The starting design is an antibody Fv that sits against a DUF4825 domain-containing protein, with VH supplying most of the nonpolar packing and VL a cluster of hydrogen bonds. All structures and binding effects here are computed predictions, not experimental measurements.

Target: MKWLKAHWKAPAVILILLLAWGSWYARPVDLYGLTGLTPSAVNTISFSLRQFDSCVPGGTIDVYGSCTPESPEWDAVREAVETLRFRRPPWNLLLQFFDSNFLTGRQTKDGDYHIMLTPIAQGGGYVNLQFFLDEWTYSSPWSNRNLTLWVEDSRETGNALAEALWSLLEEP

Starting design: VH: EVQLQQSGPELVKPGASVKMSCKASGYTKVKDYIHWNKQSHGKSLEWIGYIDMDDGDTGYNHKFKGKATLTVDKSSSTAYMDVRTLTSEDSAVYYCGRLFIQVGIYWGQGTTLTVSS VL: DVLMTQTPLSLPVSLGDQASISCRSSQTLLLSNGDIRLEWYLQKPGQSPKLLIYKASNRASGVPDRFSGSGSGTDFTLKISRVEAEDLGVYYCFQRYKKPLTFGGGTKLEIK

Computed backbone of the complex, before any changes:
Amino acid sequence: MKWLKAHWKAPAVILILLLAWGSWYARPVDLYGLTGLTPSAVNTISFSLRQFDSCVPGGTIDVYGSCTPESPEWDAVREAVETLRFRRPPWNLLLQFFDSNFLTGRQTKDGDYHIMLTPIAQGGGYVNLQFFLDEWTYSSPWSNRNLTLWVEDSRETGNALAEALWSLLEEP
Amino acid sequence: EVQLQQSGPELVKPGASVKMSCKASGYTKVKDYIHWNKQSHGKSLEWIGYIDMDDGDTGYNHKFKGKATLTVDKSSSTAYMDVRTLTSEDSAVYYCGRLFIQVGIYWGQGTTLTVSS
Amino acid sequence: DVLMTQTPLSLPVSLGDQASISCRSSQTLLLSNGDIRLEWYLQKPGQSPKLLIYKASNRASGVPDRFSGSGSGTDFTLKISRVEAEDLGVYYCFQRYKKPLTFGGGTKLEIK
């Protein structure tokens, strides 16, 4: 029995280390932990908001915005984005090397949002964030695909962000 | 601040057509939709249709298809409504309204149309 | 078409009274994002309609806090906690959930 106990220790230690690493990798991070961008270096936030609405021509309402530190809405946009918290599924480390997009069979409904959000750093580093069909994804210049993000209350978080950004642009 | 200025009152004979205007002023950052509504004396409002001020796309209430035609002049920021084959039942106040899609409609002052022989 | 039914058609009140106006839609006005495409407008005598409440419960800019809206799916209520003379007129509910867009029949708020 000593031989089994000794041989079992190496696989067990490896498993414990993998679980510990996976937990660390999937820890909650903000935008800067997700992207590696320096907060003071981010000088542009570009966004695209779409709301599906069968009551308008074309079935969607699209809004595009871009802001810089000189923009009057900069602080509000930056705060809305910086309060987001993301977790990365551990399998993203493997999936980022495969050229594979997964499409759901889910259909859009009136009121659904599609958000595309791109913080850009001085020097050109950027990440694309997307919220669509209640799911968050991201990509960077270094990834071959969009990668899933886990966001607490994903639907509510995405809707709240869309509404916050929209209110900065639409004033009666 | 956006304001809507509608054309003045119209008195026309049955069978004729009328074209009324709605001039939008002020700046907006989002899509600019103009809605048209009809209010007969002492009655509720009826939605006629809408027009996108940028590309001229329209949607109509089926009750007014063929009766009302919506157009836009982008250079003057003016929407128009042409009501044809007028009858006494077309006598009403016609309102244009600016739709803020996440809020609601902000209304012009109205154009009174009287169809009388 | 979405039918909008308002009750009462006429609501006589004394100044300072609470007023309550109901609106019922023939189908839900709730969007997937949780928003309700139901609005309340006030048309004072000789004036165009003015927006009071949007998304069933949100007061438009400049609307006093004595106005409140409630409701969730098909049954909606506008309340005025203390009626003032400037509140008199015809109140309309309005849906923009589905084409054609439709108004309620109106509720006239008037002095006893």

Numbering runs sequentially along each chain. VH CDR-H3 lies against the target's I61, W166, E170 and P172, while CDR-H2 covers the C55 to P57 loop. VL CDR-L1 meets the target from K109 to Y113, and VL R37 forms a salt bridge with target D53.

Step 1 mutates VL S to E at position 32 and VL R to I at position 96, and the predicted verdict is unfavorable. S32 packs against target K109 and hydrogen-bonds to D110, D112 and R155, whereas R96 only grazes C55. The variant cannot be placed reliably, but a glutamate beside two aspartates could be repelled. The start remains the working design.

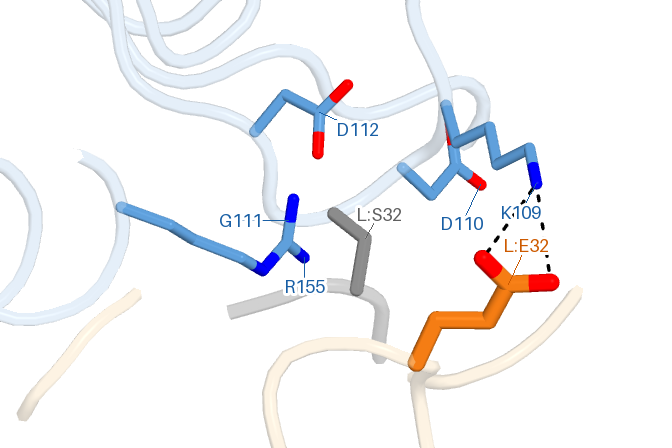
VL S to E at position 32 near target K109 to D112 and R155, with the old side chain gray, the new one orange and target residues blue. These views use one predicted model apiece and draw its polar contacts as dashes; some don't hold up in repeat predictions, and the text doesn't count them.

In step 2, VH V to T at position 30 with VL S to G at position 32 leaves a weaker predicted binder. No dependable structure emerges. Threonine would bring a hydroxyl into valine's contact with target V63, L169 and E170, and glycine removes serine's hydrogen-bonding side chain, so either could be responsible.

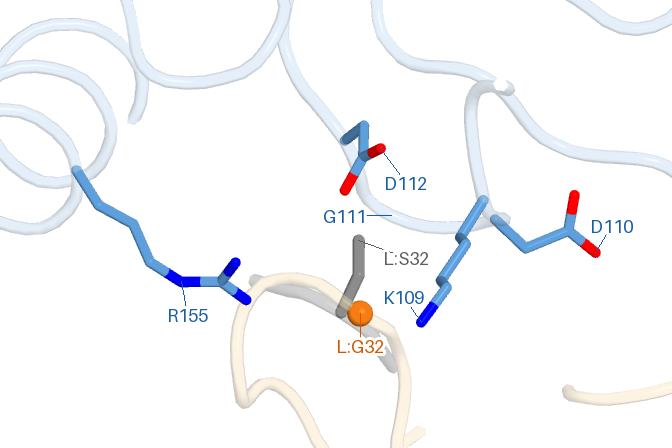
VL S to G at position 32, with target K109 to D112 and R155.

Step 3, VH F to Y at position 100 plus VL K to L at position 99, is predicted to benefit binding. Y100 keeps the ring against target E170 and P172, L99 still touches C55, and VH K31 gains contact with target I61. Leucine may suit a cysteine neighbor better than charged lysine does, though the contacts hardly explain the gain. Both mutations carry forward.

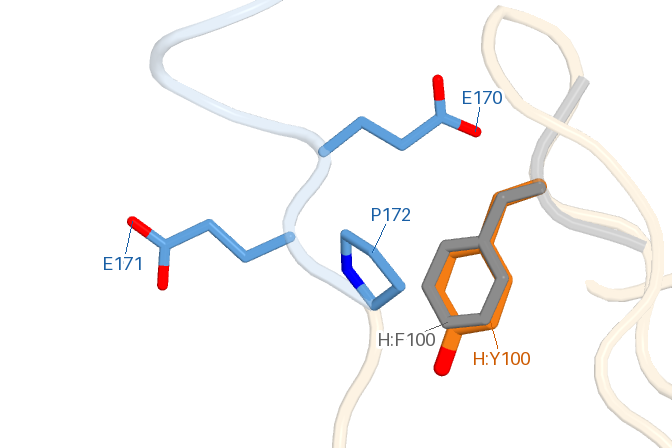
VH F to Y at position 100, beside target E170, E171 and P172.

Step 4 tries VH Y to F at position 50 and VL L to F at position 99, and the modelled interface is likely far worse than the working design's. Y50 rests on target V56 and P57, and L99 on C55. Without a trustworthy placement, the lost hydroxyl and the added bulk are both suspects.

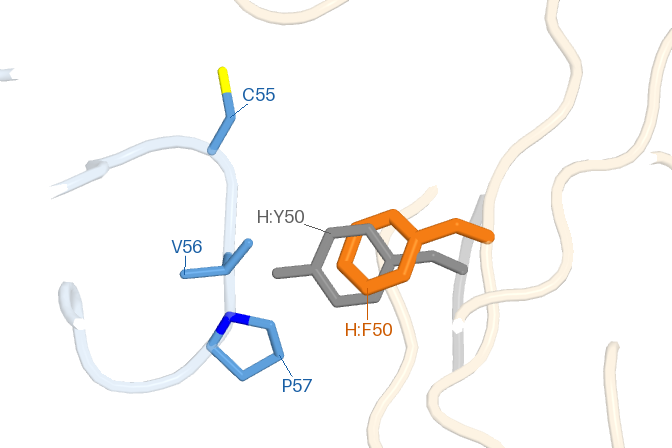
VH Y to F at position 50, with target C55, V56 and P57.

With VH V to T at position 30 and VL R to H at position 96, step 5 is predicted to bind far more weakly than the working design. V30 contacts target V63 and E170, while R96 is marginal at C55. Again a T30 variant has no reliable binding geometry, hinting that this site prefers a nonpolar side chain.

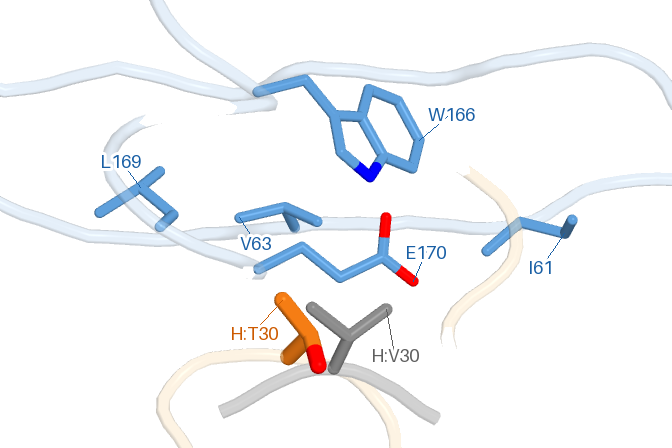
VH V to T at position 30, among target I61, V63, W166, L169 and E170.

For step 6, VL L to T at position 31 and VL K to D at position 98, the computed verdict is strongly unfavorable. L31 lies over target D110 and G111, and K98 just brushes C55. The new contacts are uncertain, but threonine offers less packing surface, and the charge reversal may sit poorly near an acidic site.

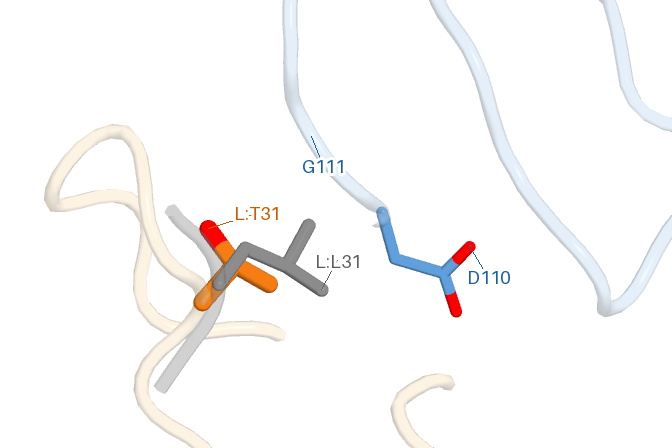
VL L to T at position 31, next to target D110 and G111.

In step 7, VH I to M at position 101 and VL L back to K at position 99 leave the Fv a weaker binder in the model. M101 retains target I61 and the backbone hydrogen bond to E170, and also reaches D53 and V56. K99 still contacts C55. VH Y50 regains a hydrogen bond to the C55 backbone, but VH K31 loses I61. Extra contacts evidently need not mean improvement, and the result fits a preference for leucine at 99 without proving it.

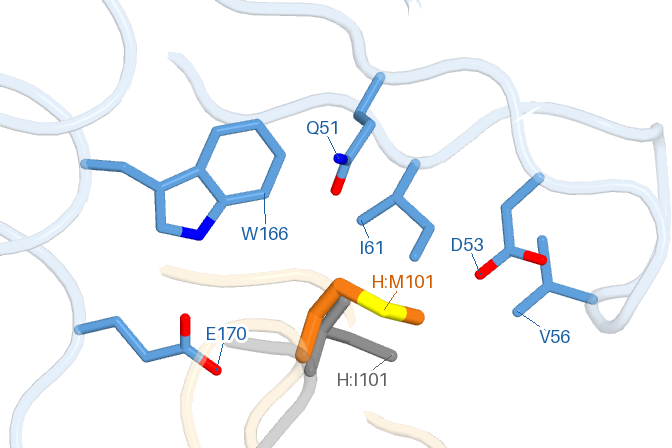
VH I to M at position 101, with target D53, V56, I61, W166 and E170.

Step 8 applies VH V to I at position 103 and VL D to N at position 35, which is predicted to help binding. V103 scarcely reaches target E170, whereas the longer isoleucine packs against P172. D35 sits close to the similarly charged target E163, and neutral asparagine replaces that likely repulsion with a hydrogen bond. VH V30 also regains target L169. Either mutation could contribute, and both join the working design.

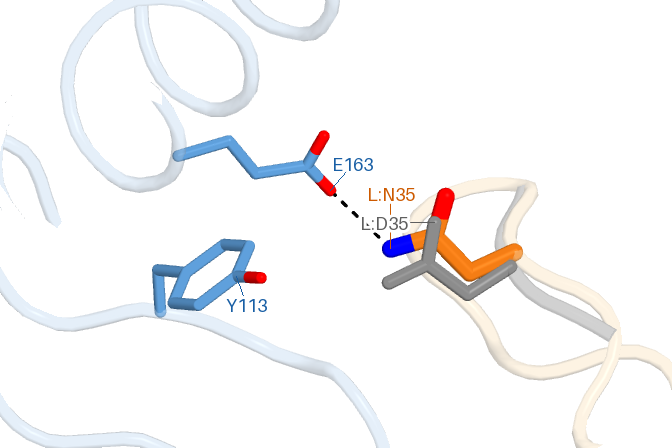
VL D to N at position 35, with target Y113 and E163.

Step 9 mutates VL N to G at position 35 and VL Y to E at position 97, and the predicted interface is much poorer. The complex is too uncertain to inspect, but glycine cannot make asparagine's side-chain bond to target E163. Y97 only skims target S54, C55 and D110, so glutamate might hurt through its charge or by unsettling the loop.

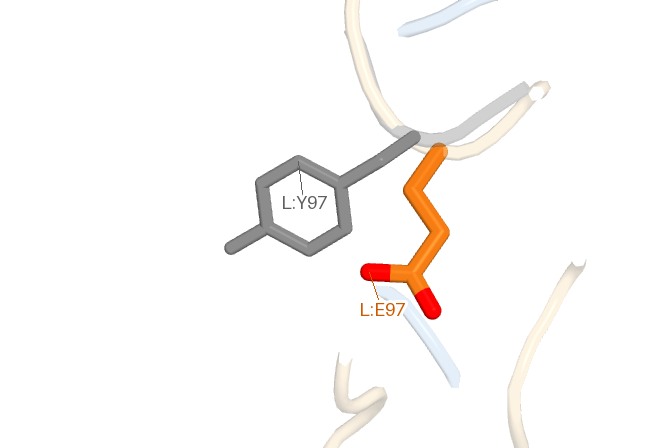
VL Y to E at position 97, with no target residue close enough to draw.

Step 10, VH V to I at position 30 with VL L to W at position 99, is expected to be the weaker binder. I30 keeps target V63, L169 and E170 but drops valine's contact with W166. W99 adds V56 and a hydrogen bond to the C55 backbone. Meanwhile VH K31 loses target I61 and VH I101 loses W166, suggesting that the added bulk disturbs VH packing.

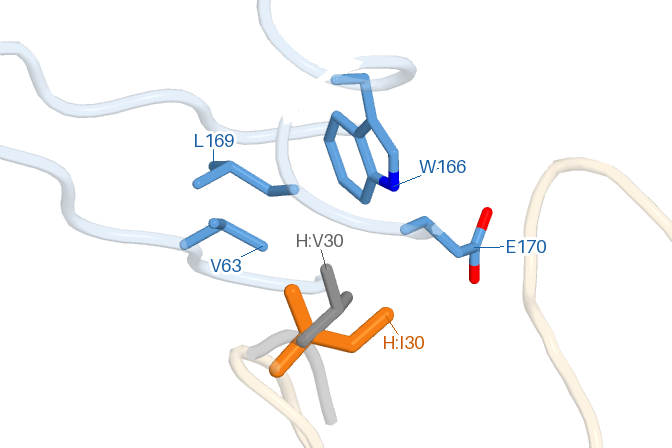
VH V to I at position 30, among target V63, W166, L169 and E170.

Looking at step 11, VH I to L at position 101 and VL S to T at position 32, the prediction is strongly unfavorable. L101 holds target I61 and E170 but loses W166. T32 keeps only part of serine's backbone hydrogen bonding around target D110 and D112. VH K31 loses I61 and VH Q102 loses its bond to target Y113, although VL R37 gains one to Q51. Isoleucine's branching may matter for reaching W166.

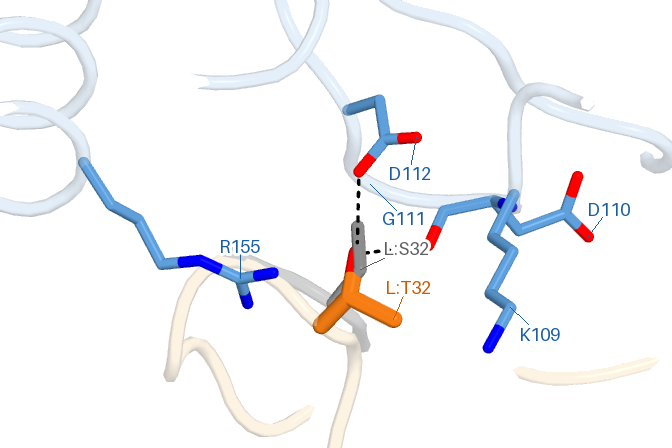
VL S to T at position 32, with target K109 to D112 and R155.

Step 12 pairs VH Y to I at position 33 with the same VL S to T at position 32, leaving a roughly equal predicted binder. I33 adds target P57 to V56, and T32 now preserves all of serine's contacts. VH K31 gains bonds to the backbone of target P57 and T60, and VH D52 touches P57, but VH V30 loses L169. Threonine can thus be tolerated, which casts suspicion on L101 in the previous step. The working design stays unchanged.

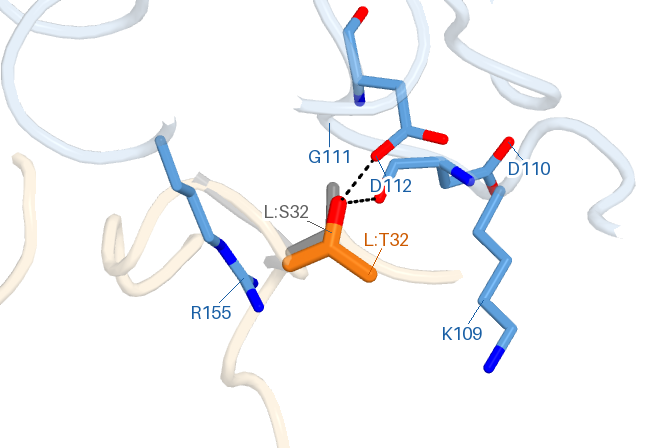
VL S to T at position 32 in this pairing, beside target K109 to D112 and R155.

Step 13, VH Y to G at position 100 and VL L to N at position 101, is predicted to be detrimental. Y100 spans target E170, E171 and P172, while glycine hardly reaches E170. VL 101 stays peripheral to C55 either way. VH Q102 gains packing on E170 but loses its bond to target Q51, and VH K29 loses L169. The missing ring is the likeliest cause.

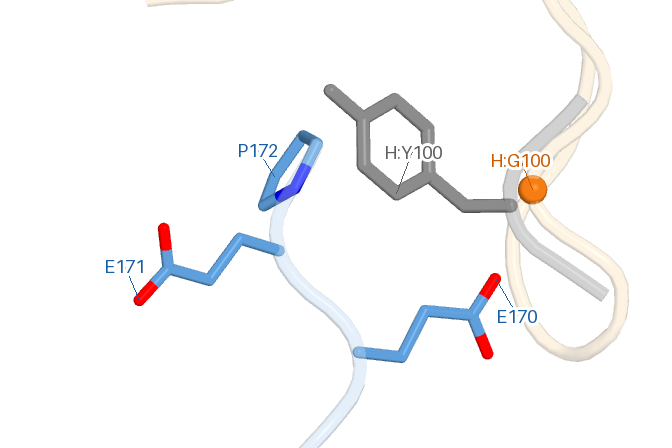
VH Y to G at position 100, with target E170, E171 and P172.

Step 14 mutates VH Y to V at position 106 and VL S to D at position 32, and the modelled interface is likely far worse. Valine nearly gives up tyrosine's contact with target P172. D32 forms a salt bridge with target K109 and keeps the backbone bond to R155, but loses the bonds to D110 and D112, plausibly through repulsion. VH V30, VH K31 and VL L31 also lose target L169, I61 and G111, respectively.

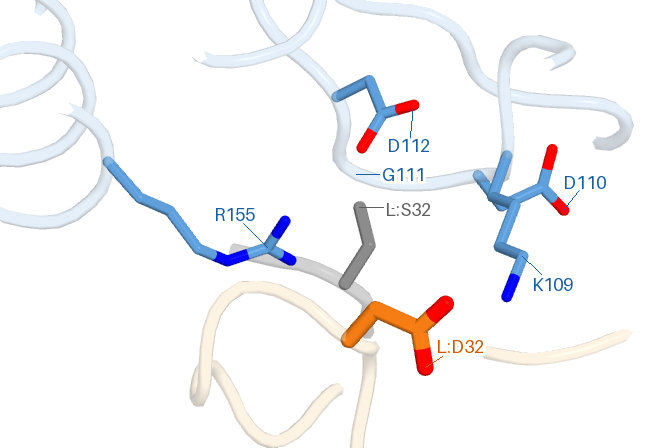
VL S to D at position 32, near target K109 to D112 and R155.

With VH Y to P at position 100 and VL L to Y at position 99, step 15 is expected to bind much more weakly. No credible arrangement is found. Proline would remove the aromatic ring from target E170 to P172 and could distort CDR-H3, while tyrosine may crowd C55.

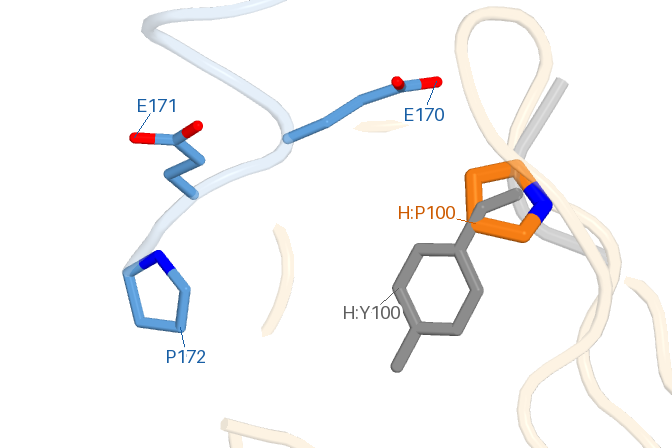
VH Y to P at position 100, beside target E170, E171 and P172.

For step 16, VH K to P at position 31 and VL S to Y at position 32, the predicted verdict is favorable. P31 keeps the contact with target I61 and may stiffen CDR-H1. Y32 gives up serine's side-chain bonds but retains the backbone bond to target D110. Its ring packs against R106, K109, D134 and R155, and it hydrogen-bonds to D134 and R155, so reaching this wider patch may repay the loss. VL R37 replaces VH Q102 as the partner of target Q51. Both mutations are kept, and their effects cannot be separated.

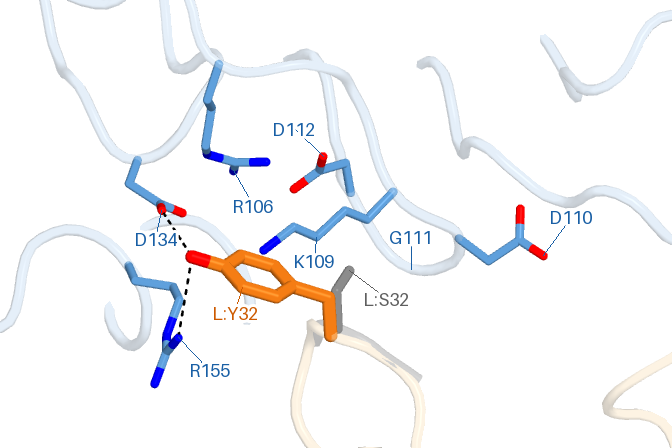
VL S to Y at position 32, with target R106, K109 to D112, D134 and R155.

This is the best design overall, predicted to bind far better than the start, with moderate confidence in its interface. It carries VH P31, Y100 and I103, and VL Y32, N35 and L99.

Final design: VH: EVQLQQSGPELVKPGASVKMSCKASGYTKVPDYIHWNKQSHGKSLEWIGYIDMDDGDTGYNHKFKGKATLTVDKSSSTAYMDVRTLTSEDSAVYYCGRLYIQIGIYWGQGTTLTVSS VL: DVLMTQTPLSLPVSLGDQASISCRSSQTLLLYNGNIRLEWYLQKPGQSPKLLIYKASNRASGVPDRFSGSGSGTDFTLKISRVEAEDLGVYYCFQRYKLPLTFGGGTKLEIK

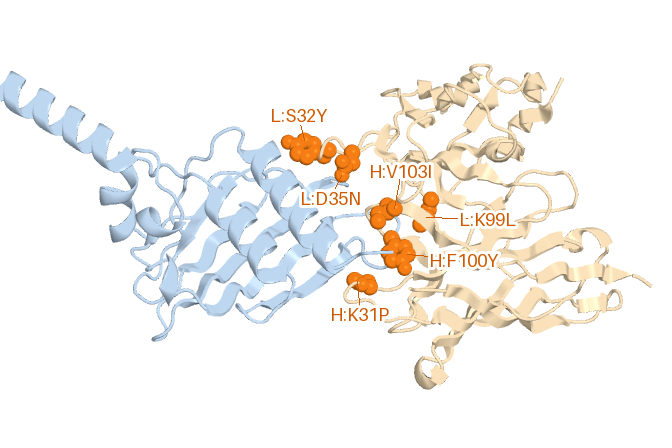
The whole final complex, with the target pale blue, the binder pale orange and side chains that differ from the start as orange spheres.

Since every mutation comes paired, preferences at single positions are inferences. On VH, the predictions favor closely fitted nonpolar residues, V30, P31 and I101, against the target's I61, V63, W166 and L169. They also favor Y100, I103 and Y106 around target P172, with the CDR-H3 backbone bonded to E170, and Y50 on the C55 to P57 loop.

On VL, they favor L31 and N33 over target G111, a tyrosine at 32 reaching D134 and R155, a neutral hydrogen-bond donor at 35 facing E163, R37 opposite D53, and leucine at 99 beside C55. They disfavor acidic residues at VL 32, 35, 97 and 98, aromatics at VL 99, removing the rings at VH 100 and 106, and even conservative swaps at VH 30 and 101.